The target is a DUF3862 domain-containing protein from Gammaproteobacteria.

Target sequence: MFKKVTLTLCIATLTVLAGCNKLTEDNYSKLKMGMERKEVERIFGSPKECQSAFKATNCSWQEGDATLQVQFVESKVLSYFGNKIK

Starting nanobody, numbered sequentially along the chain: QVQLVESGGGLVQAGGSLRLSCAASGSIPSNTIKGWYRQAPGKERELVAAINSDGSTFYADSVKGRFTISRDNAKNTVYLQMNSLKPEDTAVYYCNFIPEGSLGLGYSEGGYWGKGTPVTVSS

This is the structural model for those sequences.
């Protein structure tokens, strides 16, 4: 069996549901104004969707009932809001 | 009911300084993001600087190191100190107060906007 590449997305924690959920209080506490979008995506993964207007981009993430919205300007966090974050 | 009034704009020579003020007349939620935006002729409105309720700040790359945002929460007032001004800073400057957690469409169409104060930087 080929193990390389296999992998494994988040995966590894397939059997541990809580371990796969990236919308956690610990991760949410890392957000701050001015944070680079690449860092936000490193923490939370790719957003579910993004919408742009007035040189700002609003992106959302969702895990079950938990949601995260982040507003970016010049690829940096301007504002953010989480709901039902665990 | 709530109006934001900008002041402190005007004509200044390149290299000079201006201090903009924006005061709210009326009751504003305490947890707001206060920001300064500008729009030059023929260009889209752009964010210049913002400050949130915990004092964290954001600066556009074009003004970082030259502009300083500050606030006085007791007076519901936000300030923009503009130093080392360049002709490229010529624009109408608007202040904006947006409730924290009011993202998405609220950025461009939500919150409270001032009428703008013109700034002209001559060479």

All structures and outcomes here are computed predictions, untested by experiment.

Trial 1 puts threonine in place of Ser56 in the binder's CDR2 and, in CDR3, phenylalanine in place of Leu103, arginine in place of Tyr107 and isoleucine in place of Ser108. Ser56 grazes target Met33, Leu103 lies on target Gln69 and Ser79 through Phe81, Tyr107 meets target Phe54 and Ala56, and Ser108 shares Phe54. In summary, the prediction is a setback. No reliable pose emerges to show why.

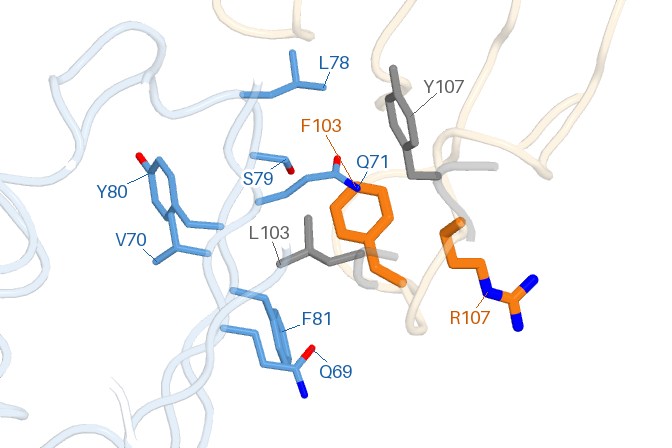
Phe103 and Arg107 (orange) overlay the old side chains (gray) in the earlier pose, with target Gln69 and Phe81 (blue). Dashes in these pictures mark polar contacts in a single prediction; only those that persist from model to model count as bonds in the text.

Trial 2 tests tyrosine in place of Ile33 in CDR1, histidine in place of Phe58 in CDR2 and asparagine in place of Tyr107. Ile33 brushes target Leu78 and Ser79, while Phe58 rests against target Met33, Val73 and Lys76. The predicted effect is strongly unfavorable. The pose is uncertain, but polar histidine may suit that largely hydrophobic patch poorly.

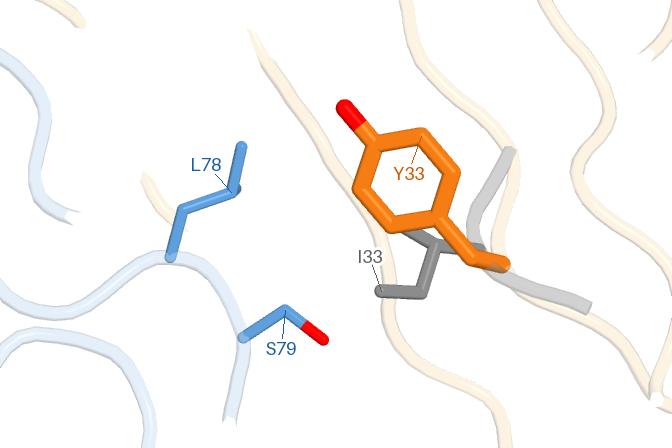
Tyr33 on the earlier pose, with target Leu78 and Ser79.

Trial 3 changes four of those packing residues, with histidine in place of Phe58, arginine in place of Leu103, tryptophan in place of Tyr107 and leucine in place of Ser108. These mutations strongly disfavor predicted binding. No dependable pose results, possibly because two hydrophobic contacts turn polar at once.

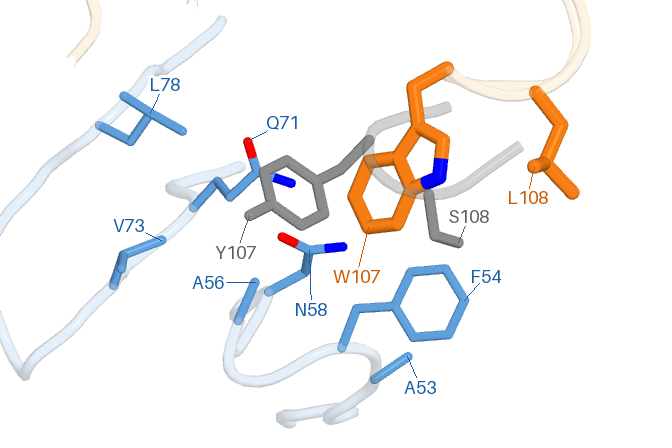
Trp107 and Leu108 on the earlier pose, with target Phe54 and Ala56.

Trial 4 places leucine in place of Ala50 and glutamine in place of both Gly101 and Tyr107. Ala50, in CDR2, skims target Met33 and Leu78; Gly101, in CDR3, skims target Ser79 and Phe81. On this prediction, binding would be much weaker. Crowding at the small residues is conceivable, though no convincing complex shows it.

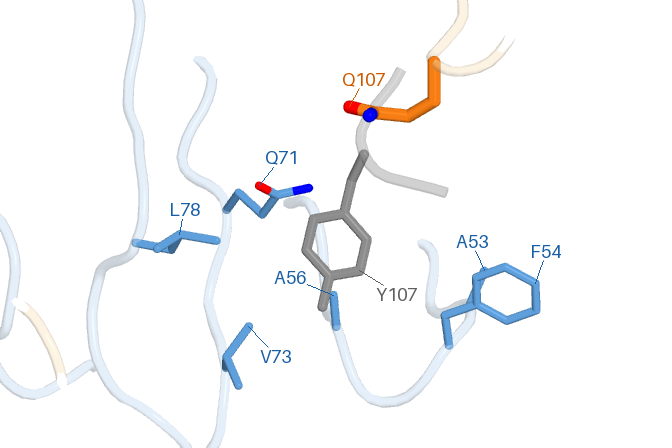
Gln107 on the earlier pose, with target Phe54 and Ala56.

Trial 5 has serine in place of both Tyr59 and Gly104, glutamine in place of Leu103 and phenylalanine in place of Tyr107. Tyr59 lightly touches target Lys76, and Gly104 target Gln71. The computed result is a setback. The pose is unresolved, and the loss of leucine's packing may contribute.

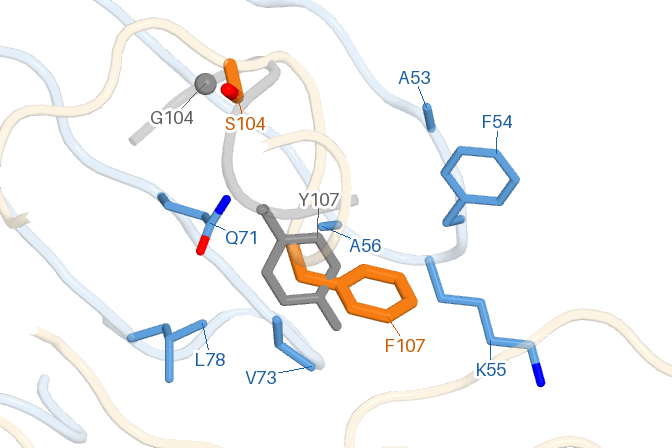
Phe107 and Ser104, with target Phe54, Ala56 and Gln71.

Trial 6 uses tryptophan in place of Asn52, asparagine in place of Leu103, threonine in place of Gly104 and glutamine in place of Tyr107. Asn52, in CDR2, sits against target Met33. The modelled effect is highly unfavorable for binding. No clear pose forms, perhaps because tryptophan is too bulky there.

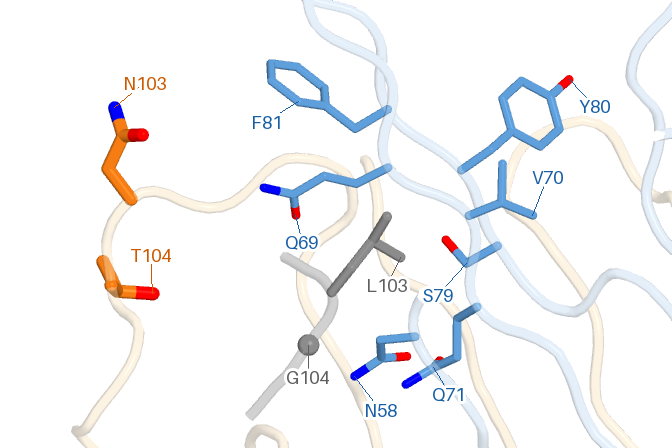
Asn103 and Thr104 on the earlier pose, with target Gln69 and Gln71.

Trial 7 stays within the CDR3 contacts, with isoleucine in place of both Gly101 and Leu103, asparagine in place of Tyr107 and alanine in place of Ser108. The mutations have a roughly neutral influence on predicted binding and are not kept. The binder shifts: Ile103 disengages, while Ile101 meets target Asn58, Gln69, Val70 and Gln71, making a backbone hydrogen bond to the last. These gains may offset the lost packing.

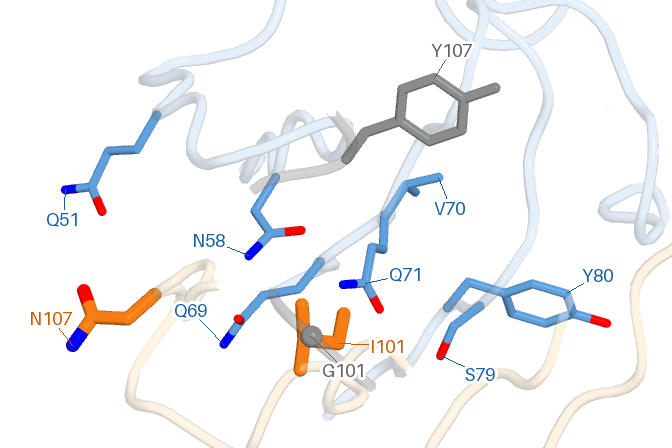
Ile101 and Asn107, with target Asn58 and Gln71 and the old binder laid onto the new pose.

Trial 8 puts tyrosine in place of Asn52 and threonine in place of Ser56, both beside target Met33, and valine in place of Leu103 on the target's strands. Binding is expected to be much weaker. The pose is indeterminate, but a large ring at binder position 52 is again a suspect.

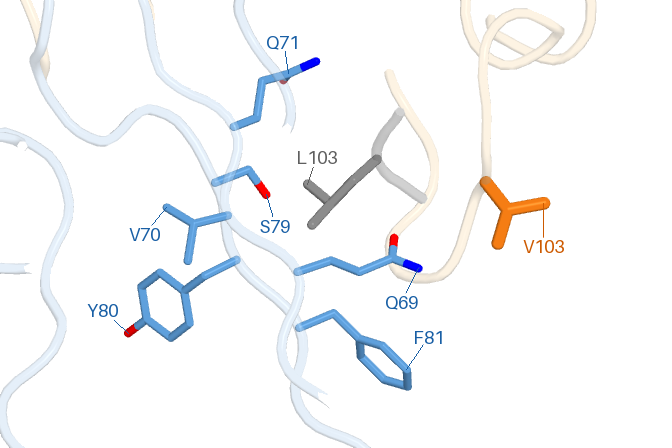
Val103 on the earlier pose, with target Gln69 and Phe81.

Trial 9 tests leucine in place of Asn52, histidine in place of Leu105 and tyrosine in place of Ser108. Leu105 only grazes target Asn58, while the others contact target Met33 and Phe54. The prediction amounts to a large setback, with no trustworthy pose. Binder position 52 may prefer a small polar group.

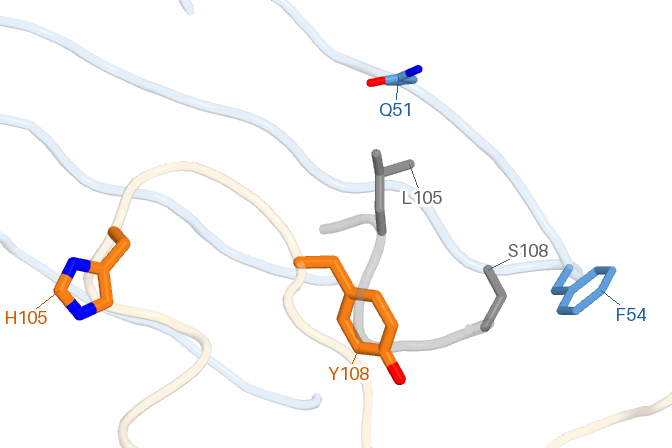
His105 and Tyr108 on the earlier pose, with target Gln51 and Phe54.

Trial 10 has leucine in place of Phe58 and tryptophan in place of Tyr59, both near target Lys76, and glutamine in place of Tyr107. The predicted effect is about neutral, so the starting design stays. In a shifted pose, Leu58 contacts target Met33, Gly34, Lys76 and Leu78, Trp59 remains peripheral, and Gln107 makes no lasting contact. The ring of Tyr107 thus appears dispensable.

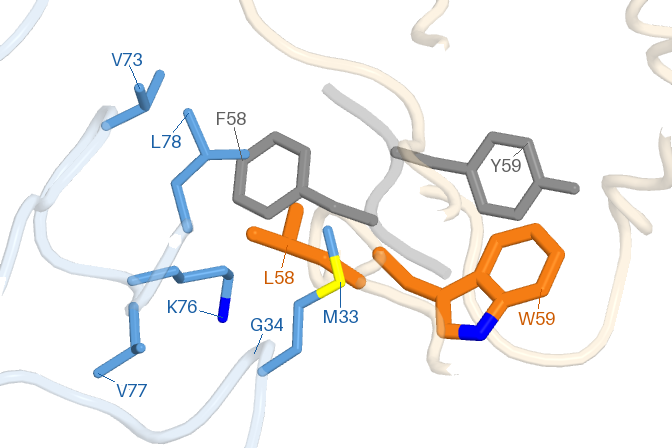
Leu58 and Trp59, with target Met33, Lys76 and Leu78.

Trial 11 places lysine in place of Ala50, at the edge of target Met33 and Leu78, with isoleucine in place of Leu103 and glutamine in place of Tyr107. The combination strongly disfavors modelled binding and leaves the pose undefined. The latter two mutations each appear in neutral trials, which casts suspicion on a long, charged lysine beside hydrophobic residues.

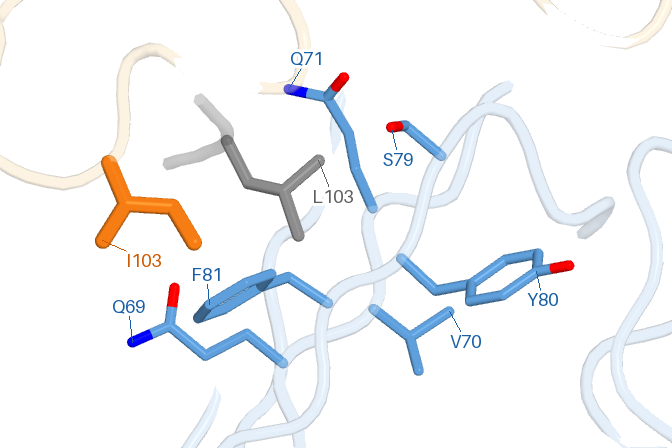
Ile103 on the earlier pose, with target Gln69 and Ser79.

Trial 12 uses glycine in place of Asp54, leucine in place of Tyr107 and tyrosine in place of Ser108. Asp54, in CDR2, has no stable contact, and the other two lie against target Phe54. On this prediction, binding would be stronger, and this becomes the best design so far. Leu107 meets target Ala56 and Tyr108 meets target Phe54. That aromatic pairing may help, though Gly54, still out of contact, could act through loop shape or charge.

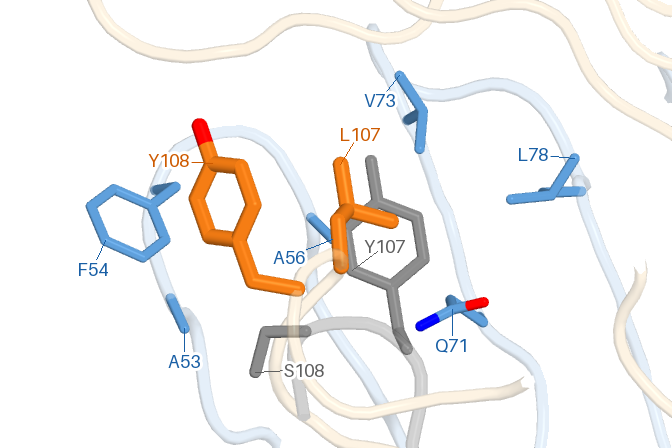
Leu107 and Tyr108, with target Phe54 and Ala56.

Trial 13 puts leucine in place of Ile33, Ser56 and Gly104, and tyrosine in place of Leu105. Ile33 and Ser56 now border target Met33, Gly104 has a backbone hydrogen bond to target Gln71, and Leu105 lacks a steady partner. Overall, the prediction is a large setback. No credible pose remains, and the added bulk may be responsible.

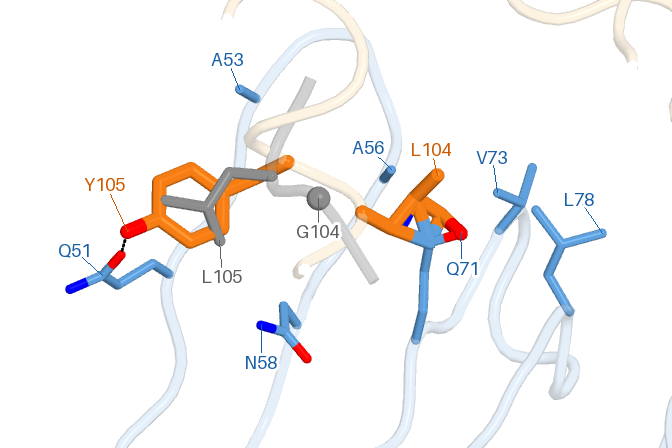
Leu104 and Tyr105, with target Asn58 and Gln71.

Trial 14 tests aspartate in place of Asn52 and asparagine in place of Ser56, both by target Met33, and threonine in place of Ser102, an unengaged CDR3 residue. The predicted effect is strongly favorable, and all three carry forward. Asp52 stays on target Met33, Asn56 lies against target Lys32 and Met33, and Thr102 gains a backbone hydrogen bond to target Ser79, although Leu107 loses its packing against target Ala56. The new contacts plausibly explain the gain, perhaps aided by aspartate's charge near Lys32.

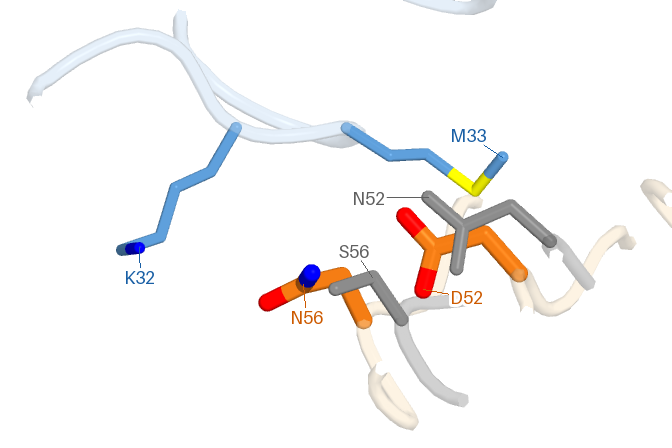
Asn56 and Asp52, with target Lys32 and Met33.

Trial 15 has isoleucine in place of Thr32, threonine in place of Gly104, serine in place of Tyr108 and glutamate in place of Gly110. Gly104 bonds to target Gln71, Tyr108 now only brushes target Lys55, Ala56 and Val73, and the others make no steady contact. The set favors predicted binding and gives the best design so far. Thr104 keeps the bond, while the other new residues stay unengaged. Binder Gly101 and Leu103 gain backbone hydrogen bonds to target Ser79 and Asn58, respectively, and Leu105 reaches target Ala53, suggesting a better seated CDR3.

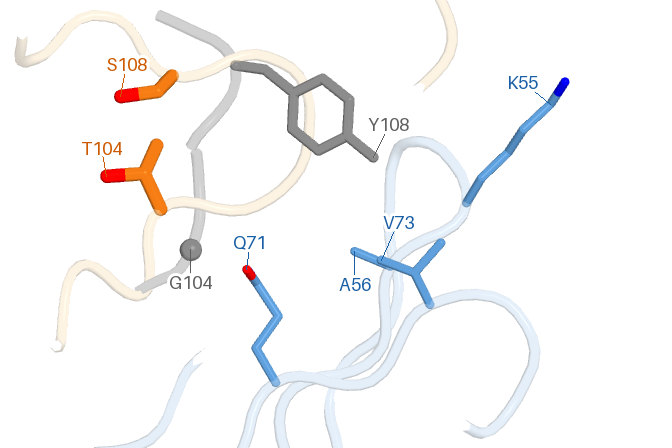
Thr104 and Ser108, with target Ala56 and Gln71.

Trial 16 places valine in place of Asp52, glutamate in place of Tyr59 and methionine in place of Gly101. Asp52 rests on target Met33, Tyr59 skims target Glu74 and Lys76, and Gly101 bonds to target Ser79. Binding is computed to be much weaker. Met101 lies across target Gln69, Gln71 and Ser79, but the binder shifts, and Ile33, Ala50, Val52 and Asn56 lose packing around target Lys32 and Met33. Those losses probably outweigh the new contacts.

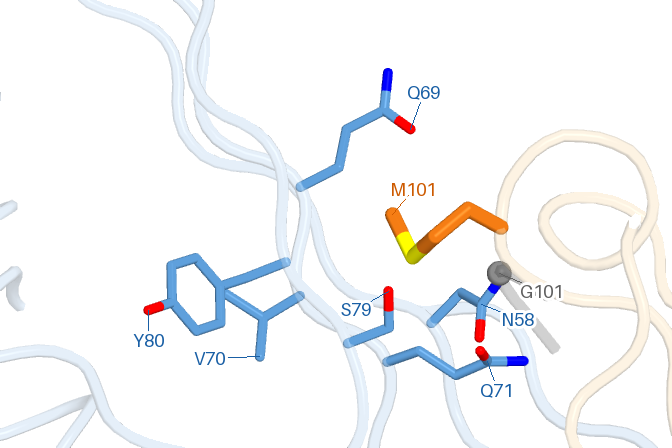
Met101, with target Gln69 and Gln71 and the old binder laid onto the new pose.

Trial 17 uses proline in place of Ile51, leucine in place of Phe58 and tyrosine in place of Gly106. Ile51 grazes target Met33, Phe58 holds its hydrophobic patch, and Gly106 brushes target Ala53 and Phe54. In sum, a large setback is predicted, without a reliable pose. Since Leu58 is tolerated in trial 10, backbone strain from proline or the loss of glycine seems the likelier cause.

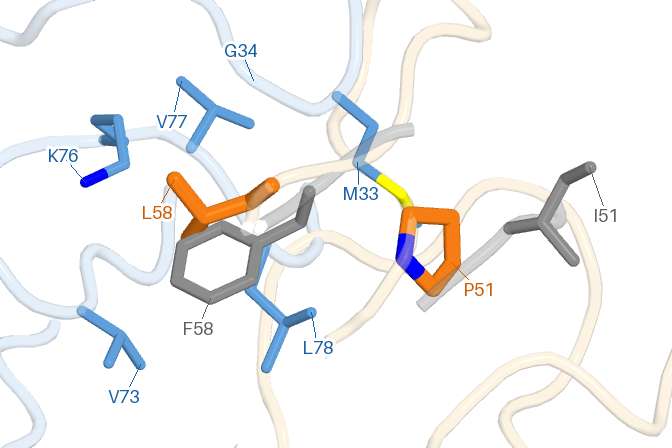
Leu58 and Pro51, with target Met33 and Val73.

Trial 18 puts leucine in place of Gly101, valine in place of Thr102 and isoleucine in place of Leu103. The first two hydrogen bond to target Ser79, the third to target Asn58. The expected effect is very unfavorable for binding. The pose is uncertain, but the altered side chains may disturb the loop shape behind these bonds.

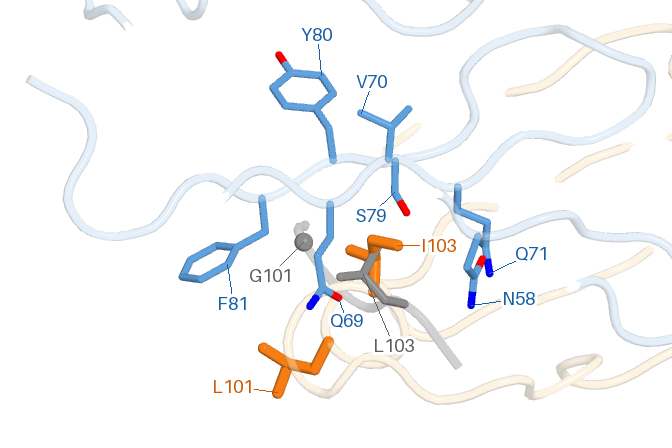
Ile103 and Leu101, with target Asn58, Gln69 and Ser79.

Trial 19 tests asparagine in place of Asp52 and serine in place of Asn56, both on target Met33, and phenylalanine in place of Leu103, which contacts target Asn58, Gln69 and Ser79. The mutations disfavor predicted binding. Phe103 spreads widely over the strands, but the hydrogen bonds from binder positions 102 and 103 disappear, as does packing against target Lys32. Broader packing apparently does not compensate.

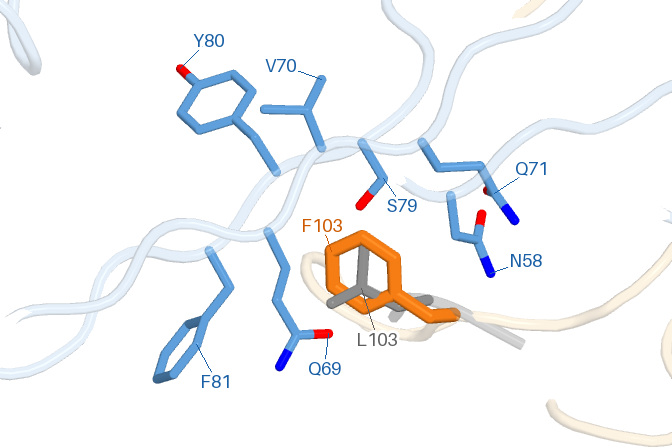
Phe103, with target Asn58, Gln69, Ser79 and Phe81.

The best design overall comes from trial 15 and is predicted to bind far better than the start, with a confidently modelled interface. It carries Ile32, Asp52, Gly54, Asn56, Thr102, Thr104, Leu107 and Glu110, with position 108 back to serine.

Final sequence: QVQLVESGGGLVQAGGSLRLSCAASGSIPSNIIKGWYRQAPGKERELVAAIDSGGNTFYADSVKGRFTISRDNAKNTVYLQMNSLKPEDTAVYYCNFIPEGTLTLGLSEEGYWGKGTPVTVSS

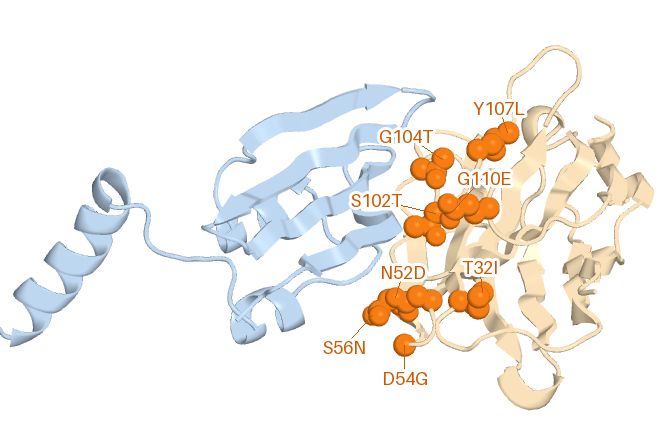
The final complex, with the target pale blue, the binder pale orange and side chains that differ from the start as orange spheres.

The predictions favor a binder that surrounds target Met33 with Ile33, a small Ala50, compact polar Asp52 and Asn56, and a hydrophobic residue such as Phe58. In the framework, Leu47 covers target Val73 and Leu78, and Asp61 forms a salt bridge with target Lys76, though neither is varied. In CDR3, they favor Gly101, Thr102, Leu103 and Thr104 making backbone hydrogen bonds to target Ser79, Asn58 and Gln71, with Leu105 packed alongside. Binder positions 107 and 108 appear to need no aromatic ring.

The predictions disfavor designs with bulky or hydrophobic residues at binder position 52, long side chains at 50, proline at 51 or histidine at 58, and no design replacing Gly101 or Leu103 comes out ahead. Because every trial combines mutations, each of these preferences remains an inference.